The target is a bacterial DUF952 domain-containing protein.

Target sequence: MIYHITTGSAWEQAQQSGHYTADSLATEGFIHCSARHQVETVANSFYRDVDDLIVLCIDDNKLTSELKWEDPAHPTPDSPTRPSDDDLFPHVYGIINLDAVKDRVALLRTESGDYALSPDTP

Starting binder: MSEAVRARMRRAVPYFRRMYERAGVDLSSPEGRERLFRYVHARIMREPVDEEEAFRYFLRLLQ

In silico complex, binder last:
């Protein structure tokens, strides 16, 4: 299972067009996703000031686009140092097919204003 | 540069700095700092910002 932080409106657009895309596909060549343990850090690092975040729970076995686990600090597999497995982020090199999306979970703010992922999230 | 952008940098830079350091990126070099800056900047920008001003703020956060 991999996870993608987005907005309800972006998800609605994907349902109308028949697939999910994000601006990073055009600008960077891939869609940024997260492992489960990375979701809260990403949400609170980059999106804390954005309301109505949702998380797409994606079955990576159903993706039609290529999935690569990459360390942002080591963009190639031939880097001279080894990345930690905890530092690898899933990158989807293409659109996300809608039938790979198994669930959608709202991110909810705690009292501090930080986003938290429900412990019931797969 | 807006306070929103500053706040996003303050939240993101410490986490990704540690990740880059674990990966062996030399943040004492201009090349290493530019790599980290490019990653963080690309992920936090939702509004136009003076890139030179953003980079100066980023450098202060690394101290």
């Amino acid at each position: 299972m991999i996870y993608h932080i987005t907005t309800g409106s972006a998800w609605e657009q994907a349902q109308q067009s028949g697939h999910y895309t994000a601006d990073s596909l055009a600008t960077e060549g891939f869609i940024h996703c997260s492992a489960r343990h990375q979701v809260e850090t990403v949400a609170n690092s980059f999106y804390r000031d954005v309301d109505d975040l949702i998380v797409l729970c994606i079955d990576d076995n159903k993706l039609t686009s290529e999935l690569k686990w990459e360390d942002p600090a080591h963009p190639t597999p031939d880097s001279p140092t080894r990345p930690s497995d905890d530092d690898l982020f899933p990158h989807v090199y293409g659109i996300i097919n809608l039938d790979a999306v198994k669930d959608r979970v709202a991110l909810l703010r705690t009292e501090s204003g930080d986003y938290a992922l429900s412990p019931d999230t797969p | 540069m807006s306070e929103a952008v500053r706040a996003r940098m303050r939240r993101a830079v410490p986490y990704f700095r540690r990740m880059y350091e674990r990966a062996g990126v030399d943040l004492s070099s201009p090349e290493g700092r530019e790599r980290l800056f490019r990653y963080v900047h690309a992920r936090i920008m939702r509004e136009p910002v003076d890139e030179e001003e953003a980079f100066r703020y980023f450098l202060r956060l690394l101290q």

Every structure and effect on binding here is a model's prediction, presumably a reasonable guess, but never a measurement.

## Variant 1: R35Q and R43Y

We begin with R35Q and R43Y on the binder's second helix, and the model rates the variant much less likely to bind. Originally, R35 hydrogen-bonds to the backbone of target A73, while R43 hydrogen-bonds to target H32 and lies against H32 and F46. The variant cannot be placed reliably, and either change could be responsible. The starting design remains our best so far, the incumbent.

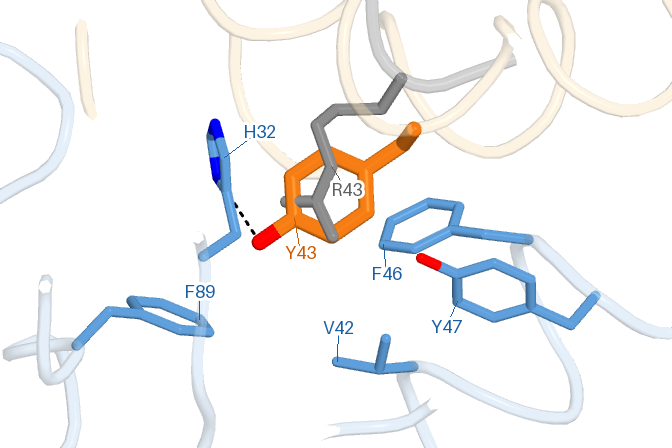
R43Y, with the old side chain gray, the new one orange, and target residues including H32, F46 and Y47 blue. Dashes in these pictures mark polar contacts in a single prediction; the text goes by what most predictions agree on, which may be fewer bonds.

## Variant 2: R8Q

R8Q, on the first helix, makes binding less likely, by the model. Arginine's salt bridge with target D49 gives way to glutamine touching target F46 and hydrogen-bonding to its backbone. Binder M45 gains a contact, but binder I44 and R46 lose theirs. A neutral amide seems a poor substitute for the charge pair, and R8 stays.

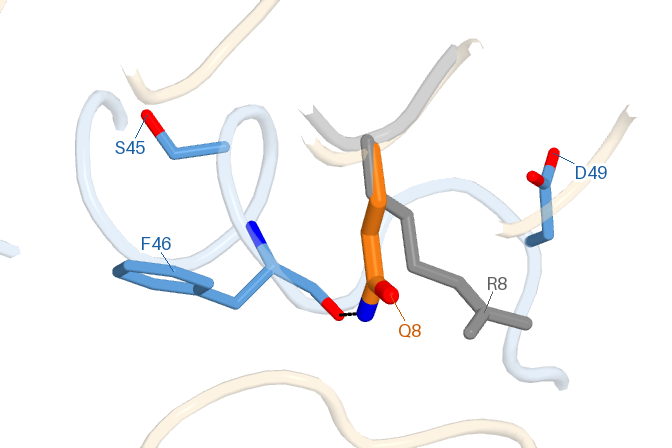
R8Q beside target S45, F46 and D49.

## Variant 3: M19Q and R43Y

Combine M19Q with R43Y, and predicted binding becomes far less likely. M19, on the first helix, normally nestles against target P72, D87 and F89. With it and R43 both replaced, the binder's position is uncertain. We cannot separate the effects, and neither change is kept.

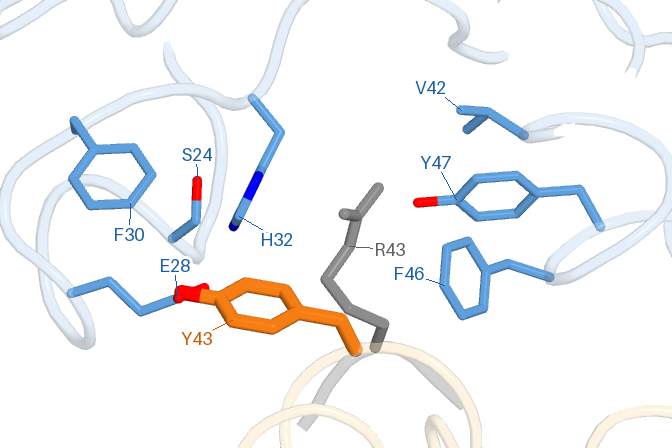
R43Y near target E28, H32 and F46, with the variant laid onto the earlier design's pose.

## Variant 4: M19N

With M19N alone, the binder is much less likely to bind, by the model, which finds no dependable docking. Asparagine is shorter and more polar than methionine, so it probably cannot cover the rings of target P72 and F89. The incumbent stands.

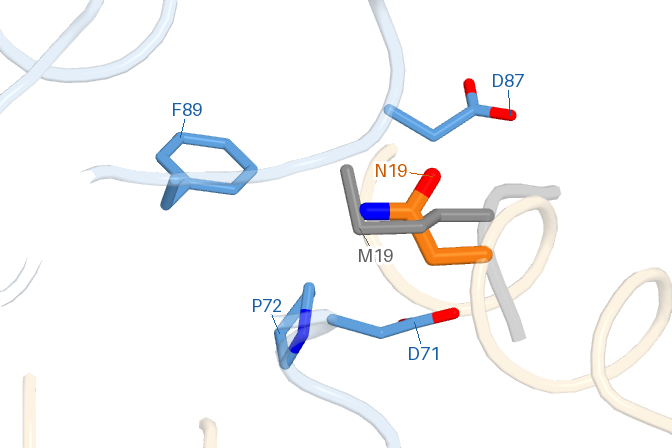
M19N among target D71, P72, D87 and F89.

## Variant 5: M19I and R46V

M19I with R46V leaves the predicted likelihood of binding about the same. Isoleucine keeps methionine's partners, consistent with a hydrophobic site. In the binder's loop, valine gives up R46's salt bridge to target D49 and hydrogen bond to the target F46 backbone. Binder R43 also loses its hydrogen bond to target H32, but R8 now bonds to that F46 backbone, perhaps compensating. We keep the incumbent.

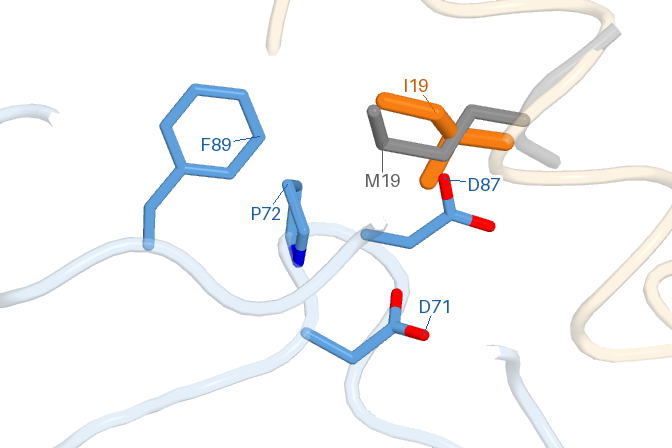
M19I with target P72, D87 and F89.

## Variant 6: M19L and A42S

M19L and A42S together make the binder more likely to bind, by the model. Leucine meets the same target residues, P72, D87 and F89, and may suit them as a less flexible hydrophobe. On the second helix, A42 had no consistent partner, and serine only grazes target E28. The contacts do not reveal which change helps. Both enter the new incumbent.

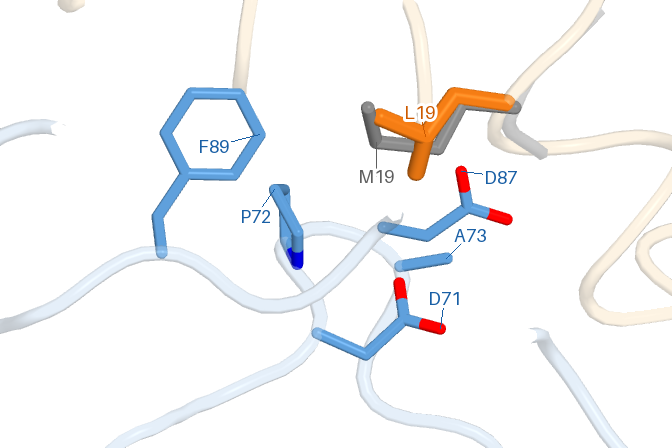
M19L surrounded by target P72, A73, D87 and F89.

## Variant 7: A23R

Next is A23R on the first helix, and the model judges binding more likely. Alanine only brushed the target loop around D71 and A73. Arginine lies along target D71, A73 and D87, forming salt bridges with D71, D85 and D87. A long, positive side chain plausibly complements this acidic cluster, and we carry it forward.

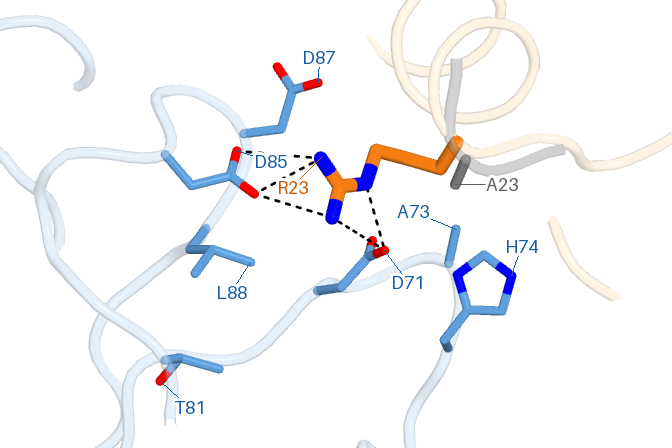
A23R with target D71, A73, D85 and D87.

## Variant 8: F16I and Y20F

The first-helix pair F16I and Y20F yields a design more likely to bind, by the model. I16 keeps contact with target F46 but loses F89. F20 still rests on target P72 and A73, without tyrosine's hydrogen bond to the P72 backbone. Meanwhile, binder Y15 gains target S45 and F46, and binder R43 adds a hydrogen bond to target Y47. Better seating of these neighbors may explain the gain, though neither change can be credited alone. This becomes the incumbent.

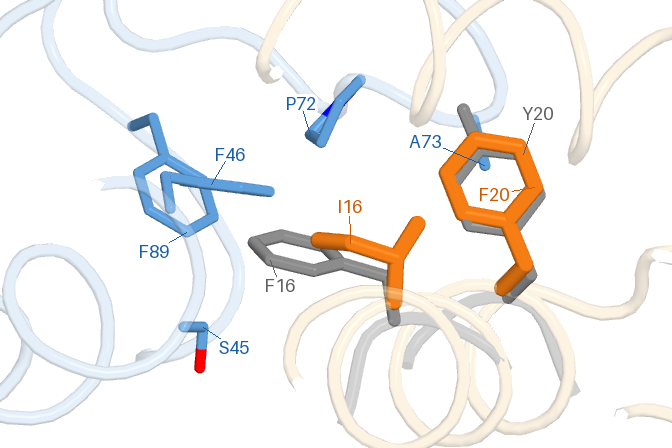
Y20F and F16I with target F46, P72, A73 and F89.

## Variant 9: R8W

R8W leaves the binder far less likely to bind, in the model's view. R8 lay against target D49 and formed a salt bridge with it; with tryptophan, no trustworthy arrangement emerges. A bulky, neutral ring presumably cannot replace that pairing, so we retain arginine.

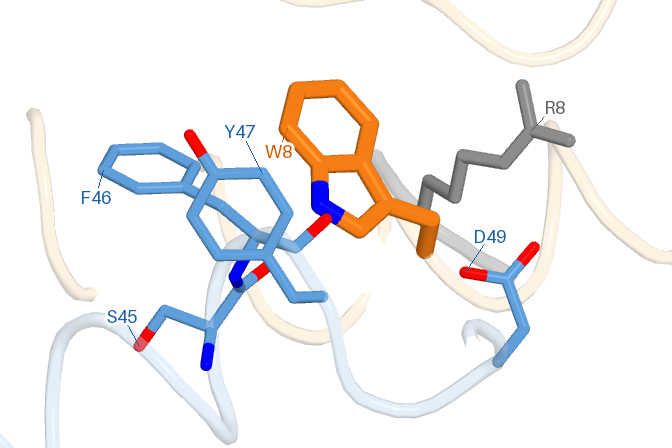
R8W near target F46 and D49, with the variant laid onto the earlier design's pose.

## Variant 10: F20N

For F20N, the model makes binding much less likely and cannot settle the binder's position. Phenylalanine covered target P72 and A73, and aromatic rings often stack well against proline. A small, polar amide probably leaves that surface poorly covered. F20 stays.

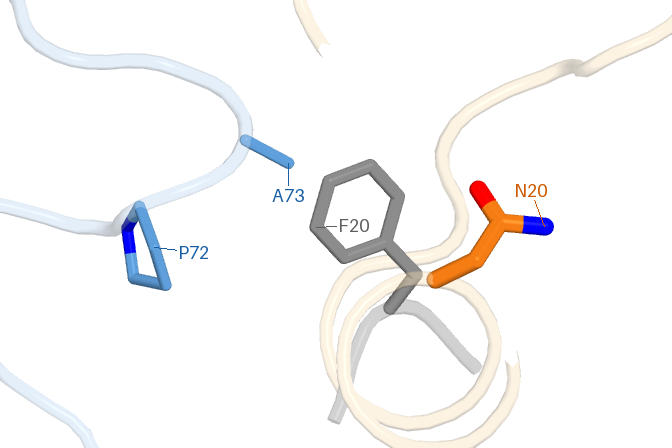
F20N opposite target P72 and A73.

## Variant 11: F20I and R23K

Pairing F20I with R23K also gives a variant far less likely to bind, by the model. Its docking is too uncertain to read contacts. Isoleucine lacks the ring that met target P72 and A73, and lysine lacks arginine's broad charged tip for target D71 and D85. Either loss could matter, and both changes are dropped.

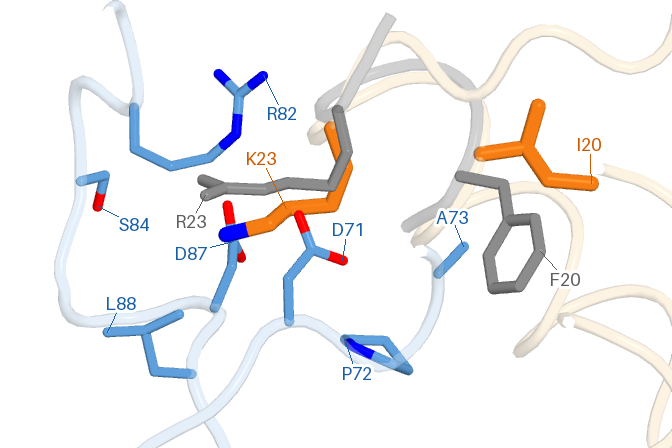
R23K and F20I with target D71, P72, A73 and D87.

## Variant 12: A12N and R43V

Under A12N and R43V, the predicted chance of binding falls steeply, and no convincing complex forms. Both original residues touched target F46, A12 from the first helix and R43 from the second. Asparagine may crowd that ring, while valine cannot make R43's hydrogen bonds to target H32 and Y47. The causes remain entangled, and the incumbent holds.

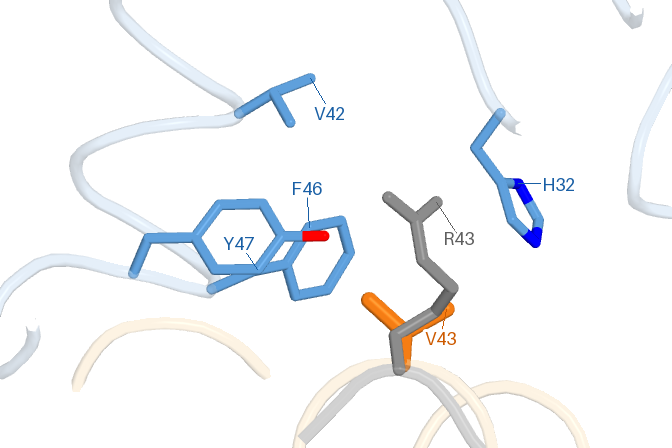
R43V near target H32, F46 and Y47, with the variant laid onto the earlier design's pose.

## Variant 13: R8I

By the model, R8I is much less likely to bind. Isoleucine touches target F46 instead of pairing with D49. Binder Y39 and S42 gain contacts, but L19 slips off target P72 and D87, and R23 loses its backbone hydrogen bond to target H74. As with glutamine, reaching F46 apparently cannot repay the lost salt bridge. We discard the change.

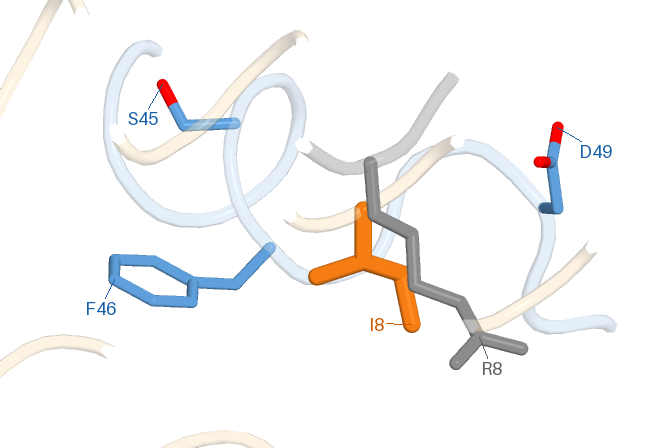
R8I with target S45, F46 and D49.

## Variant 14: R22N

The first-helix change R22N makes the design less likely to bind, according to the model. Arginine formed a salt bridge with target D87, whereas asparagine only skims D87 and R82. Despite new hydrogen bonds elsewhere, binder L19 loses target P72 and binder R23 loses its links to H74 and D85. R22 may help steady this region, and it stays.

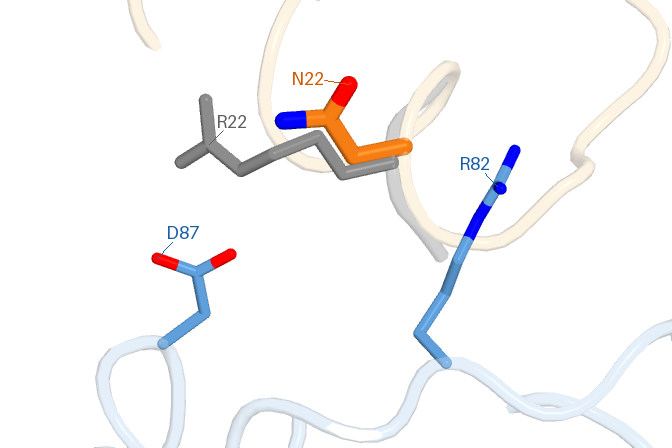
R22N facing target R82 and D87.

## Variant 15: R8K and R23K

R8K and R23K preserve both positive charges, yet the model finds binding far less likely. The arginines paired with target D49 and with D71 and D85, respectively; the lysine variant has no reliable placement. Arginine's reach or hydrogen-bonding geometry may matter at one site or both. The incumbent is unchanged.

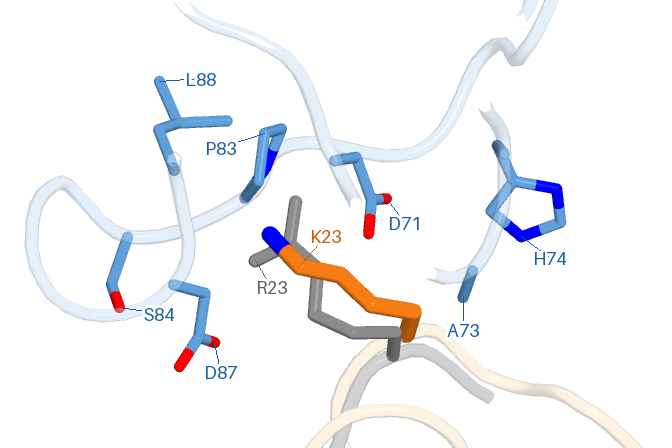
R23K among target D71, A73, H74 and D87.

## Variant 16: R11E

Reversing a first-helix charge with R11E makes predicted binding much less likely. R11 lay against target S45 and R48 and formed a salt bridge with D49, despite R48's like charge. Glutamate holds no lasting contact, and the binder shifts position. Losing the D49 pairing, perhaps with added repulsion, seems to outweigh any attraction to R48. We keep R11.

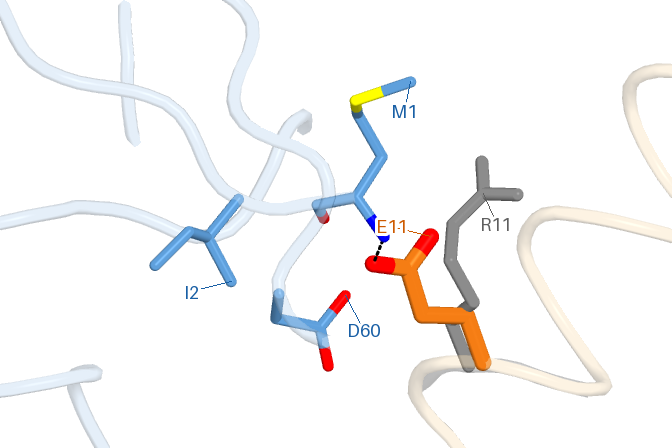
R11E with target M1, I2 and D60, the old binder laid onto the new pose.

## Variant 17: L19I and R23A

With L19I and R23A, the binder is about as likely to bind as the incumbent, by the model. Isoleucine preserves leucine's contacts. Alanine gives up the salt bridges and touches target P75, while binder R43 loses its hydrogen bond to target Y47. Given arginine's earlier benefit, the contacts do not explain the tie, but R23 appears dispensable in this setting. The incumbent remains.

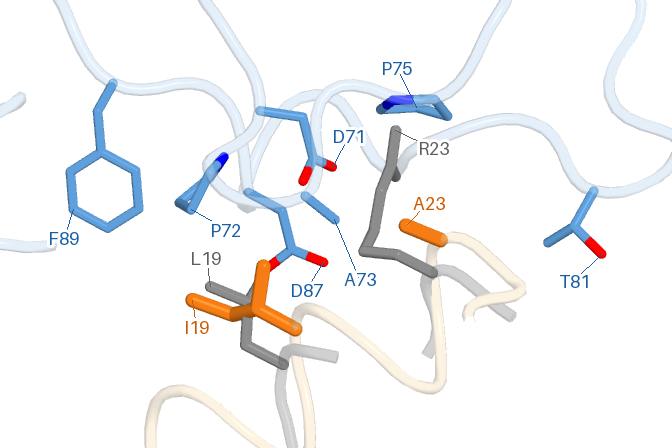
R23A and L19I with target D71, P72, P75 and F89.

## Variant 18: R43I

R43I on its own is far less likely to bind, the model predicts. Isoleucine still touches target H32 and F46, but the hydrogen bonds to H32 and Y47 disappear. Binder R23 also rearranges, losing target H74 and D85. Hydrophobic contact alone seems insufficient here, which fits the earlier tyrosine and valine variants. R43 stays.

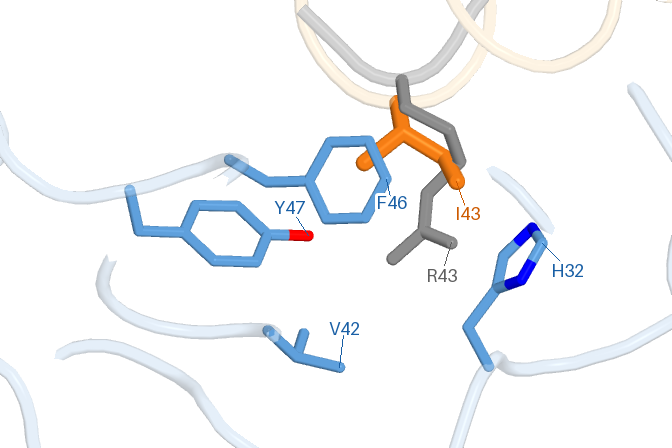
R43I against target H32, V42, F46 and Y47.

## Variant 19: R11Q

R11Q leaves binding much less likely, by the model, with no dependable placement. Glutamine removes the like charge beside target R48, but also the salt bridge to D49. Together with glutamate, this suggests that the positive side chain is worth its awkward neighbor. We do not adopt the change.

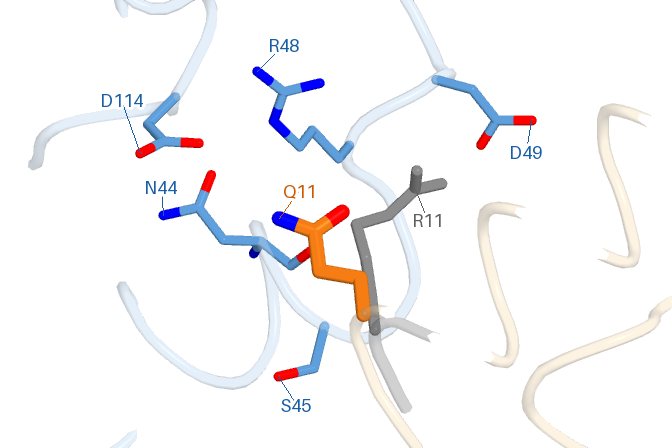
R11Q near target S45, R48 and D49, with the variant laid onto the earlier design's pose.

## What the predictions favor

The best design is variant 8, carrying F16I, M19L, Y20F, A23R and A42S. By the model, it is far more likely to bind than the starting design, and its interface is confidently predicted.

Final binder: MSEAVRARMRRAVPYIRRLFERRGVDLSSPEGRERLFRYVHSRIMREPVDEEEAFRYFLRLLQ

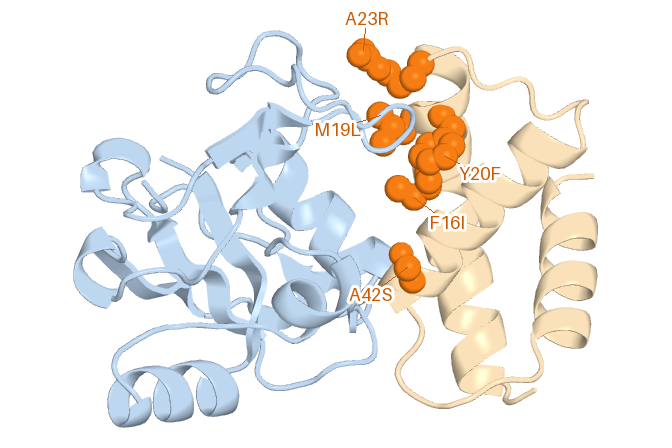
The final complex, with the target pale blue, the binder pale orange, and side chains that differ from the start as orange spheres.

The predictions favor a largely hydrophobic center. Binder A12, Y15, I16 and I44 gather around target F46. Position 19 suits a hydrophobe such as leucine against target P72 and F89, and position 20 an aromatic ring over P72 and A73.

Around that center, they favor arginines: binder R8 and R11 for target D49, R22 for D87, and R43 for hydrogen bonds to H32 and Y47. R23 helps beside target D71 and D85, although alanine is tolerated alongside I19. Binder R46 also appears replaceable, at least in combination with M19I.

By these predictions, we should avoid small polar residues at binder positions 19 and 20, removing the positive charge at 8, 11 or 22, and a purely hydrophobic residue at 43. Nor should we assume that lysine can stand in for arginine.